The starting design was a helical minibinder of 90 residues that lay with its third helix along the target, a eukaryotic thioredoxin-like protein.

Target sequence: MSYMLSHLHNGWQVDQAILSEEDRVVVIRFGHDWDPMCMKMDEVLYNIAEKVKNFAVIYLVDITQVPDFNKMYELYDPCTVMFFFRNKHIMIDLGTGNNNKINWTLEDKQEMIDIIETVYRGARKGRGLVVSPKDYSTKYRY

Starting design: PEEEIRELKRALKRAHDSGDRAEIRAALKKIEAAARRMERLGGRITEELLMAAKRLELNANFKHNKEEQRMRNERRARGEEDEDDRRRRR

Modelled complex:
């Protein structure tokens, strides 16, 4: 499924993608297409891409091929999803204590749609932080 | 035009080295204004310089978000109700 999604191959392309969308959320999955956690996340992202196309665009980034963001975004997990709007990083409170990224695998398609839509609605109003419609603190019982 | 580009590069570097988000934002505004002016006169600022400034702006935004998260998590660990949390609906 990962190869069916758009890939960004260098830091320039990532910068351009984040800047190019005036009215859509830029969703970026950082990781590797071959990683099992990324494969699960990418299946969700692939299946929803058409449904969210009016308010979001989804890109995949290989963190070895594109190391430019690894230190700044602390991309130390196998799979990381982040949200951007109009050259700003958008935080989302998921109840986990980490508002800056999703570094775990969300397997429910509708839940991911709801998260992206929430980011979109809040970011359009100028908010840098939105609150997830669902609380994920119970998933972080690790 | 070459001298102006060199001045803009120096201003961006000073802003970056300062770590001050307001200085970075100010340097970006100058670069954007110069790009618009040069475009009207048939000239162009290098796309490389503009993209570098935009990356620095994004990095500053992310650093701010990290600090806000750290402060919020510390207040919650202390059991304190945060007036900003109520206002922002965090």
């Amino acid at each position: 499924m990962s190869y069916m999604l758009s890939h960004l191959h260098n830091g320039w392309q990532v910068d351009q993608a984040i800047l190019s969308e005036e009215d859509r959320v830029v969703v970026i999955r950082f990781g590797h297409d071959w990683d099992p956690m990324c494969m699960k996340m990418d299946e969700v992202l692939y299946n929803i891409a058409e449904k969210v196309k009016n308010f979001a665009v989804i890109y995949l980034v290989d963190i070895t091929q594109v190391p430019d963001f690894n230190k700044m975004y602390e991309l130390y997990d196998p799979c990381t999803v982040m949200f951007f709007f109009r050259n700003k990083h958008i935080m989302i409170d998921l109840g986990t204590g980490n508002n800056n990224k999703i570094n775990w695998t969300l397997e429910d398609k509708q839940e991911m749609i709801d998260i992206i839509e929430t980011v979109y609605r809040g970011a359009r109003k100028g908010r840098g932080l939105v609150v997830s419609p669902k609380d994920y603190s119970t998933k972080y019982r690790y | 035009p070459e001298e102006e580009i060199r001045e803009l590069k120096r201003a961006l570097k000073r802003a970056h080295d300062s770590g001050d988000r307001a200085e970075i934002r100010a340097a970006l505004k100058k670069i954007e204004a110069a790009a618009r002016r040069m475009e009207r006169l048939g000239g162009r600022i290098t796309e490389e310089l503009l993209m570098a400034a935009k990356r620095l702006e994004l990095n500053a935004n992310f650093k701010h978000n990290k600090e806000e998260q750290r402060m919020r998590n510390e207040r919650r660990a202390r059991g304190e109700e945060d007036e900003d949390d109520r206002r922002r609906r965090r």

Structures and binding effects here are all model predictions, and experiments might show something different.

At one end of the interface, the binder's Met51, Lys54 and Arg55 met the target helix bearing Asp15 and Leu19. In the middle, the binder's Leu58 and Phe62 rested on largely hydrophobic surface, while its Asn61 and Asn65 hydrogen-bonded to the backbone of target His89. Farther along, the binder's Lys66 and Arg72 paired with target Glu74 and Asp93, and its Gln69 and Asn73 hydrogen-bonded to the target loop running from Gly97 to Asn100. Each candidate was made from the best design so far, called the working design, and compared with it.

The first candidate combined F62Y, E81P and E83D, which seemed to leave predicted affinity where it was. The binder's Tyr62 lay against target Met72, Tyr73, Met82, His89 and Asn100, just as Phe62 had. Tyrosine keeps the aromatic ring, and the site apparently had room for its hydroxyl. Binder positions 81 and 83 made no lasting contact before or after. The starting design remained the working design.

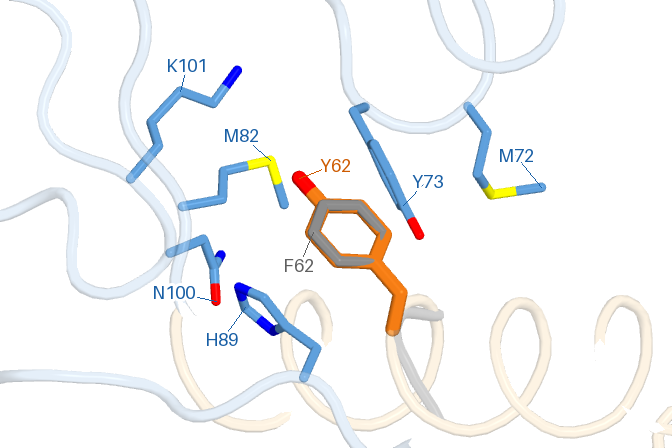
F62Y beside target Met72, Tyr73, Met82 and His89, with the old side chain in gray, the new one in orange and target residues in blue. Only one of the repeated predictions is pictured each time, with dashes for its possible hydrogen bonds; some don't hold up in repeat predictions, and the text doesn't count them.

With N61T and Q69R, affinity was estimated to be far lower than that of the working design. The candidate could not be placed reliably on the target, so only the old contacts offer clues. The binder's Asn61 had bonded to the backbone of target His89, and its Gln69 to target Asn99 and Asn100. Threonine may be too short for the first role and arginine too long for the second, but their effects could not be separated.

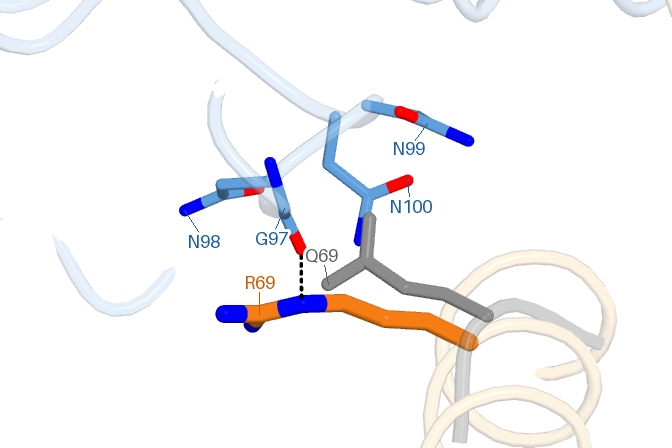
Q69R beside the target loop from Gly97 to Asn100.

The candidate carrying E57D and R89E behaved in the model as a binder about equivalent to the working design, and was not kept. Shortening the binder's Glu57 removed a faint contact with target Asn87. Binder residue 89, in a loop, went from grazing target Val131 to grazing Lys125 and Arg127. Those partners suit a glutamate, but the encounter was probably too fleeting to matter.

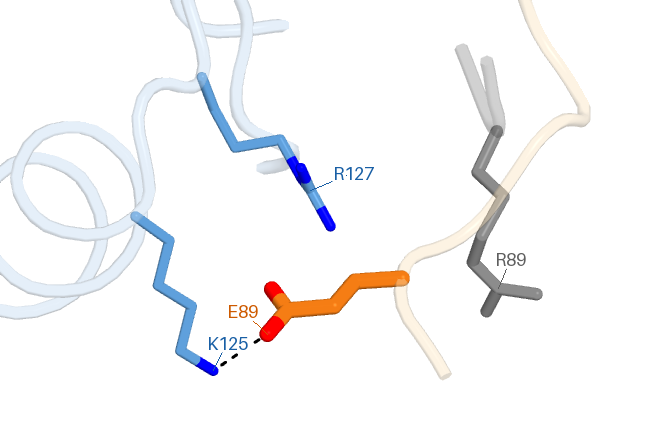
R89E near target Lys125 and Arg127, with the old binder overlaid on the new pose.

Together, L58F and R90F sharply reduced predicted binding and left the pose uncertain. The binder's Leu58 had nestled among target Ile18, Phe84, Asn87 and Lys88, whereas its Arg90 had no steady partner. Crowding by a rigid ring at position 58 is the likelier explanation, although that replacement was not tried alone.

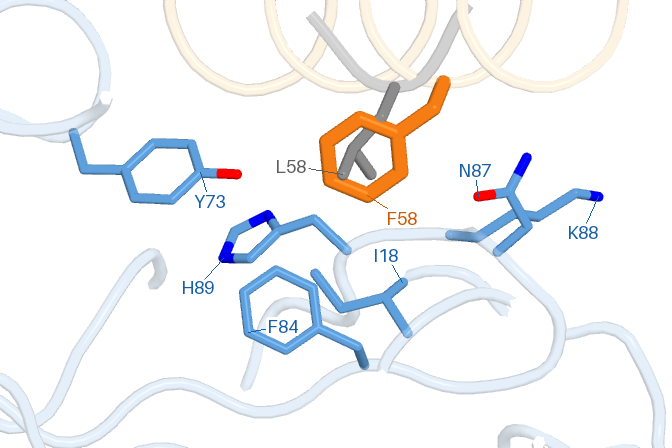
L58F among target Ile18, Phe84, Asn87 and Lys88.

Next came R55W and E57A, which appeared to leave computed affinity much lower, with no dependable pose. The binder's Arg55 had formed salt bridges with target Asp15 and Asp68 while leaning on Phe69. Tryptophan can pack against a ring but cannot balance acidic groups. This plausibly mattered more than losing the binder's Glu57, which only brushed target Asn87.

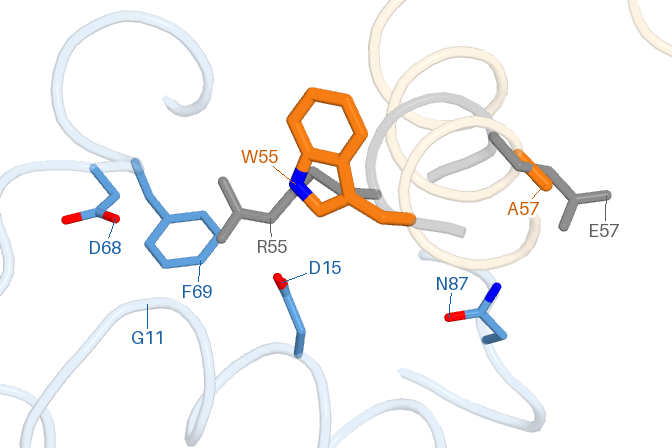
R55W and E57A near target Asp15, Asp68, Phe69 and Asn87.

For E47M with R89K, the affinity estimate was close to that of the working design. The binder's Glu47 had skimmed target Trp12 and Gln16, and its Arg89 target Val131. Neither new side chain found a regular partner, suggesting that these marginal contacts contributed little. The pair was not retained.

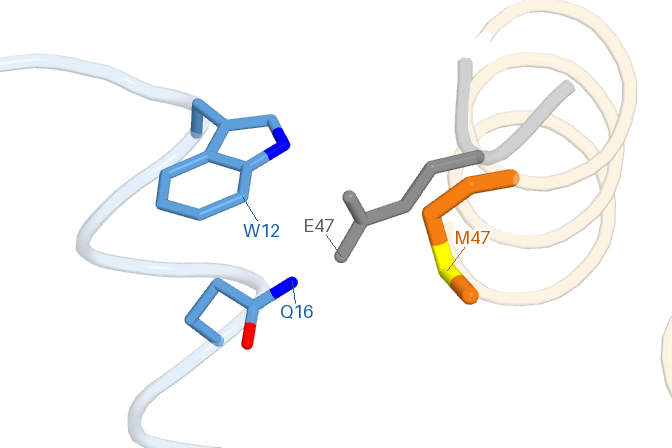
E47M near target Trp12 and Gln16.

A candidate with E47Q, K63Q and R89E was modelled as a roughly equivalent binder. The binder's Gln47 sat clear of the target, its Gln63 touched target Met72 as the lysine had, and its Glu89 settled against target Arg127. A methionine contact has no need of a positive charge, which may explain the tolerance at position 63. The working design was unchanged.

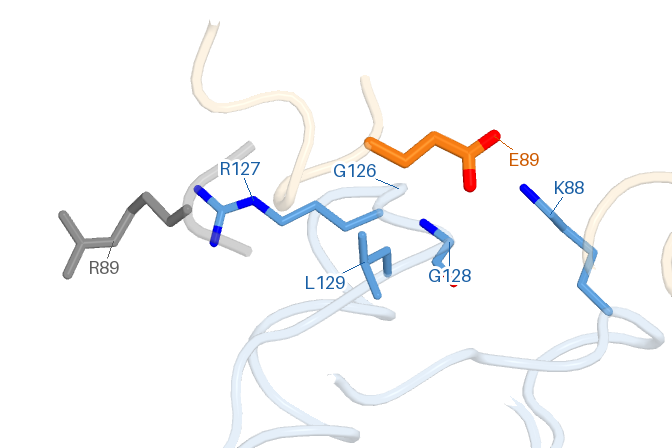
R89E near target Arg127 and Leu129, with the old binder overlaid on the new pose.

In combination, F62K and N73V greatly reduced computed binding, and no trustworthy complex emerged. A lysine at binder position 62 would put a charge where a ring had fitted among target Met72, Tyr73 and Met82. Valine at binder position 73 could not supply the asparagine's hydrogen bond to the backbone of target Gly97. Either loss, or both, could account for the result.

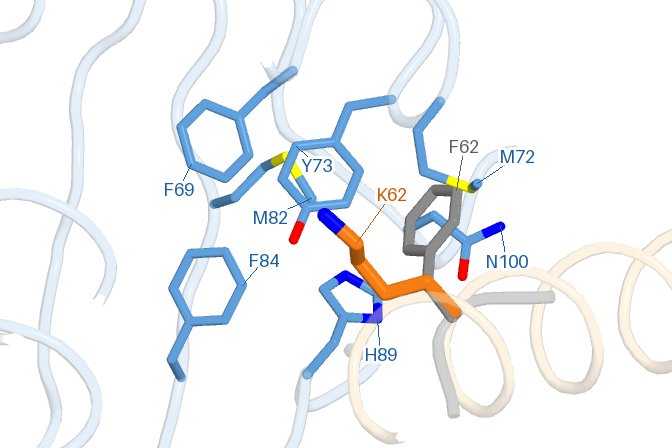
F62K among target Met72, Tyr73, Met82 and His89, with the variant overlaid on the earlier pose.

The replacements M51Y, E57N and R72D seemed to leave predicted affinity lower. The binder's Met51 had covered target Asp15, Gln16 and Leu19. Tyr51 instead lay against Trp12 and Asp15, hydrogen-bonding to the latter. Binder residue 57 still only brushed target Asn87, while R72D removed the salt bridge to target Asp93 and put a like charge in its place.

The binder's Gln69 gained a bond to the backbone of target Gly97, but its Arg55 lost target Asp68 and Phe69, and its Phe62 lost target Asn100. The cost may therefore have been spread along the helix. The candidate was set aside.

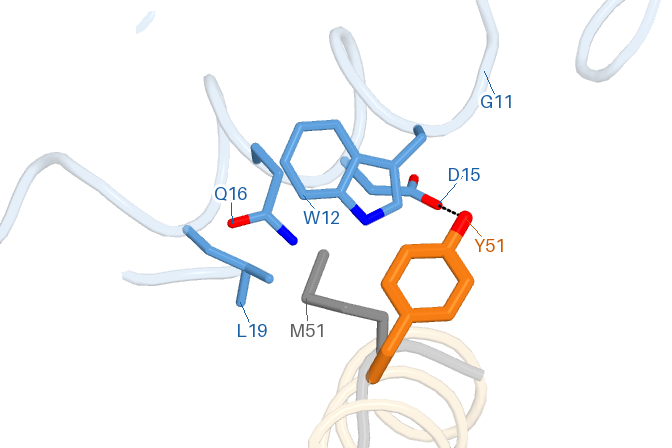
M51Y beside target Trp12, Asp15, Gln16 and Leu19.

For R37K, N59D and K63V together, affinity was estimated to be higher than that of the working design. Binder residue 37, in the second helix, stayed away from the target. The binder's Asp59 kept the asparagine's contact with target Met72, while Val63 reached that methionine less well than lysine had. Elsewhere, the binder's His16 gained a hydrogen bond to the backbone of target Asp68. That bond may have helped, but the contacts at the replaced positions did not explain the gain. This candidate became the working design.

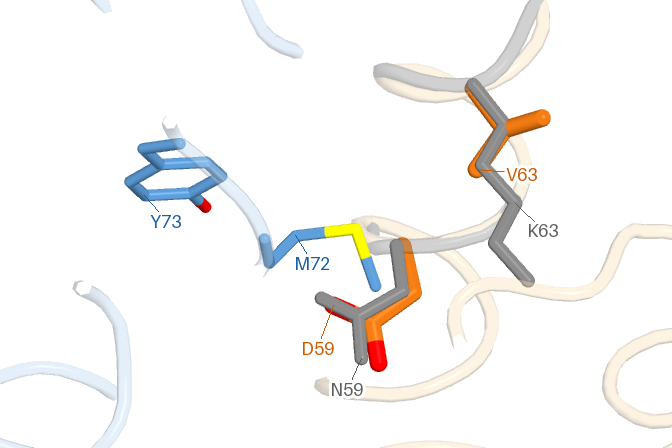
N59D and K63V beside target Met72 and Tyr73.

The candidate with E47A, K54R and R55Y behaved as a severely compromised binder in the prediction. E47A removed a contact that the working design made with target Trp12. The binder's Arg54 touched target Asp15 and Leu19, but the backbone hydrogen bond from this position to target Asn87 was gone. The binder's Tyr55 hydrogen-bonded to target Asp68 and lay against Phe69 and Met72, without the arginine's salt bridges.

The pose also shifted, drawing the binder's Met51 off target Gln16 and Leu19, and its Leu58 off target Asn87. As with tryptophan earlier, a neutral ring at position 55 seemed a poor match for the neighboring aspartates.

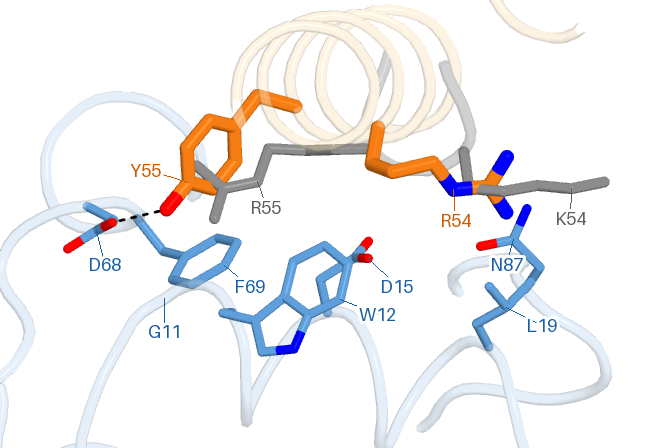
R55Y and K54R near target Asp15, Leu19, Asp68 and Phe69.

Introducing K66E and Q69I cut predicted binding steeply, leaving no well-defined pose. The binder's Lys66 had paired with target Glu74, which a glutamate would be expected to repel. Isoleucine at binder position 69 has no polar group with which to reproduce the glutamine's bonds to the backbone of target Asn99 and Asn100.

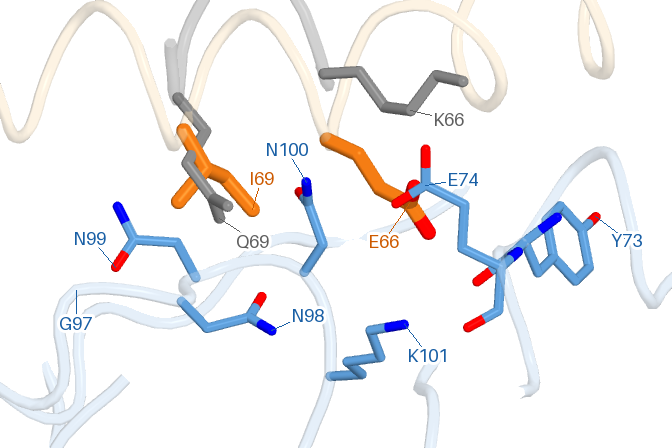
Q69I and K66E near target Glu74, Asn99 and Asn100, with the variant overlaid on the earlier pose.

With K66F, Q69M and R76K, computed affinity appeared to fall a long way, and the placement was again unreliable. The binder's Phe66 would not repel target Glu74, but could not form a salt bridge with it either. Its Met69 resembled glutamine in length while lacking the amide, hinting that size alone was not enough. R76K kept a positive charge where the working design had another salt bridge to target Asp93, and was chemically the mildest change.

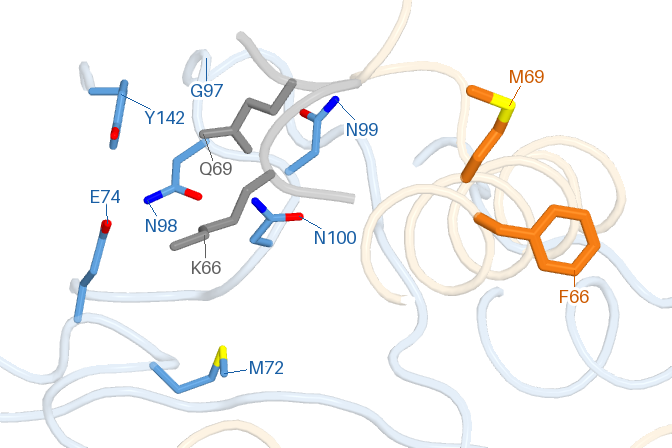
Q69M and K66F near target Glu74, Asn99 and Asn100, with the variant overlaid on the earlier pose.

The K54F and R72H candidate had an estimated affinity near that of the working design. The binder's Phe54 preserved both the packing on target Leu19 and the backbone bond to Asn87, neither of which requires a charge. Its His72 traded the salt bridge with target Asp93 for a hydrogen bond and stayed against Leu129. New contacts may have compensated: the binder's Asn73 bonded to target Asn99, and its Arg76 packed against target Asp93 and paired with Asp135. The replacements were not carried forward.

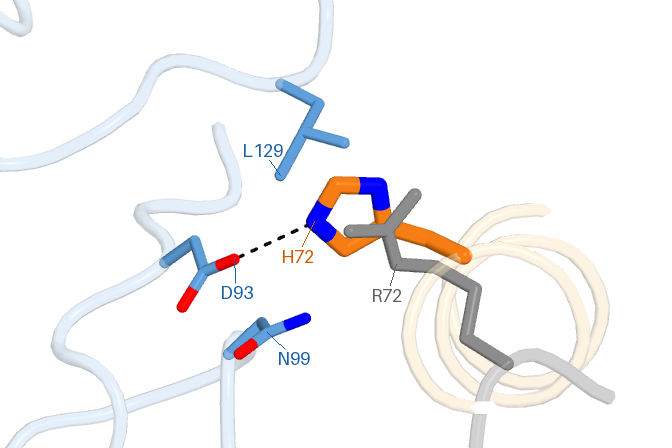
R72H beside target Asp93, Asn99 and Leu129.

The candidate carrying I45A and E74R behaved in the model as an improved binder. Both positions belong to the binder's third helix, but neither touched the target steadily before or after. The binder's Val63 now packed against target Met72, while its His16 lost the bond to target Asp68 and its Leu58 lost a contact with target His89. These changes offered no clear explanation, though an indirect effect on the helix is possible. This became the working design.

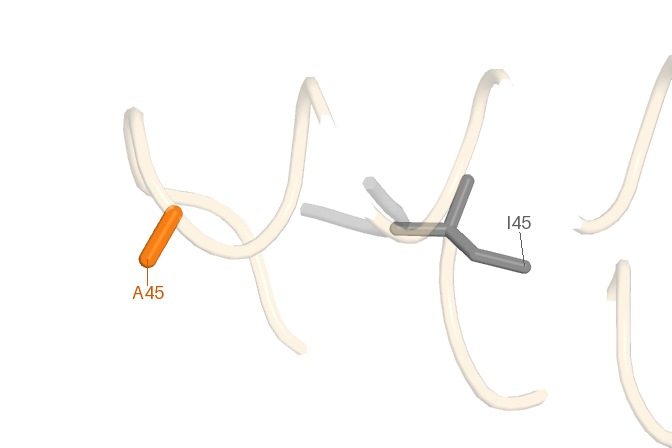
I45A, with the old binder overlaid on the new pose and no target residue close enough to be drawn.

In this binder, H16E, A22K and Q69D together strongly reduced predicted binding and gave no credible pose. Binder positions 16 and 22, in the first and second helices, had no regular target partners. Suspicion therefore fell on position 69, where a shorter, charged aspartate would lack the amide hydrogens that glutamine can donate to the target loop.

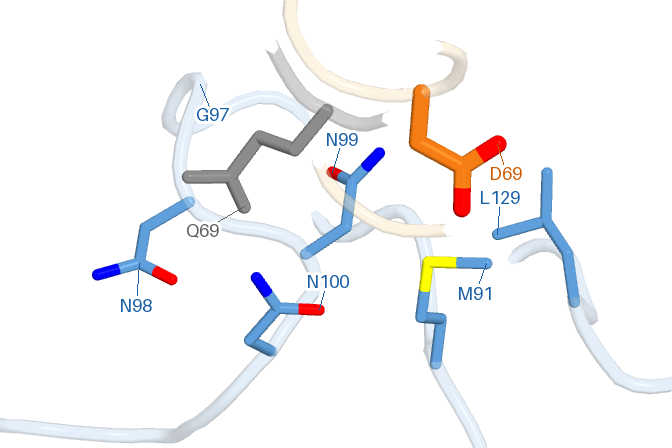
Q69D beside the target loop from Gly97 to Asn100, with the variant overlaid on the earlier pose.

The best design overall thus carried R37K, I45A, N59D, K63V and E74R. It was predicted to bind far better than the starting design, with a confidently modelled interface.

Final design: PEEEIRELKRALKRAHDSGDRAEIRAALKKIEAAARKMERLGGRATEELLMAAKRLELDANFVHNKEEQRMRNRRRARGEEDEDDRRRRR

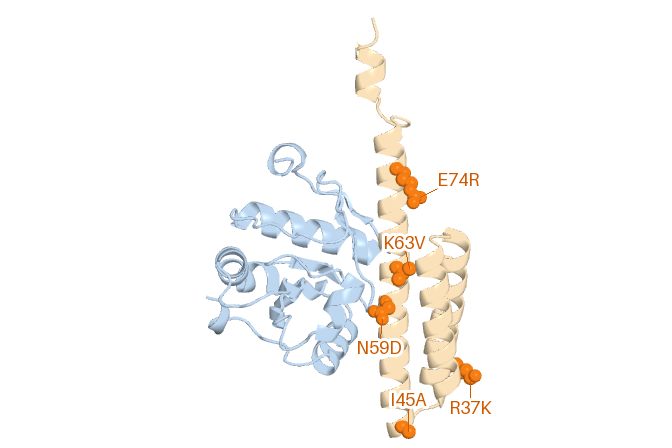
The whole final complex, with the target in pale blue, the binder in pale orange and the side chains that differ from the start as orange spheres.

For this target, the predictions favor a helix with a hydrophobic center and well-matched polar groups on either side. The center suited leucine at binder position 58, against target Ile18 and Phe84, and phenylalanine or tyrosine at 62, among target Met72, Tyr73 and Met82. Positive charges were favored at binder position 55, facing target Asp15 and Asp68, and at 66, facing target Glu74. Binder position 72 accepted arginine or histidine opposite target Asp93. Amides at binder positions 61, 65, 69 and 73 supplied hydrogen bonds to the target backbone, and every candidate that replaced Gln69 fared far worse in the model. Methionine at binder position 51 and lysine or phenylalanine at 54 covered target Leu19.

The predictions argue against a bulky ring at binder position 58, a charge at 62, neutral rings at 55, acids at 66 or 72, and loss of the amide at 69. Each was tried alongside other replacements, so these cautions are inferences. The modelled gains came from replacements at the rim of the interface or away from it, in designs that kept the central side chains intact.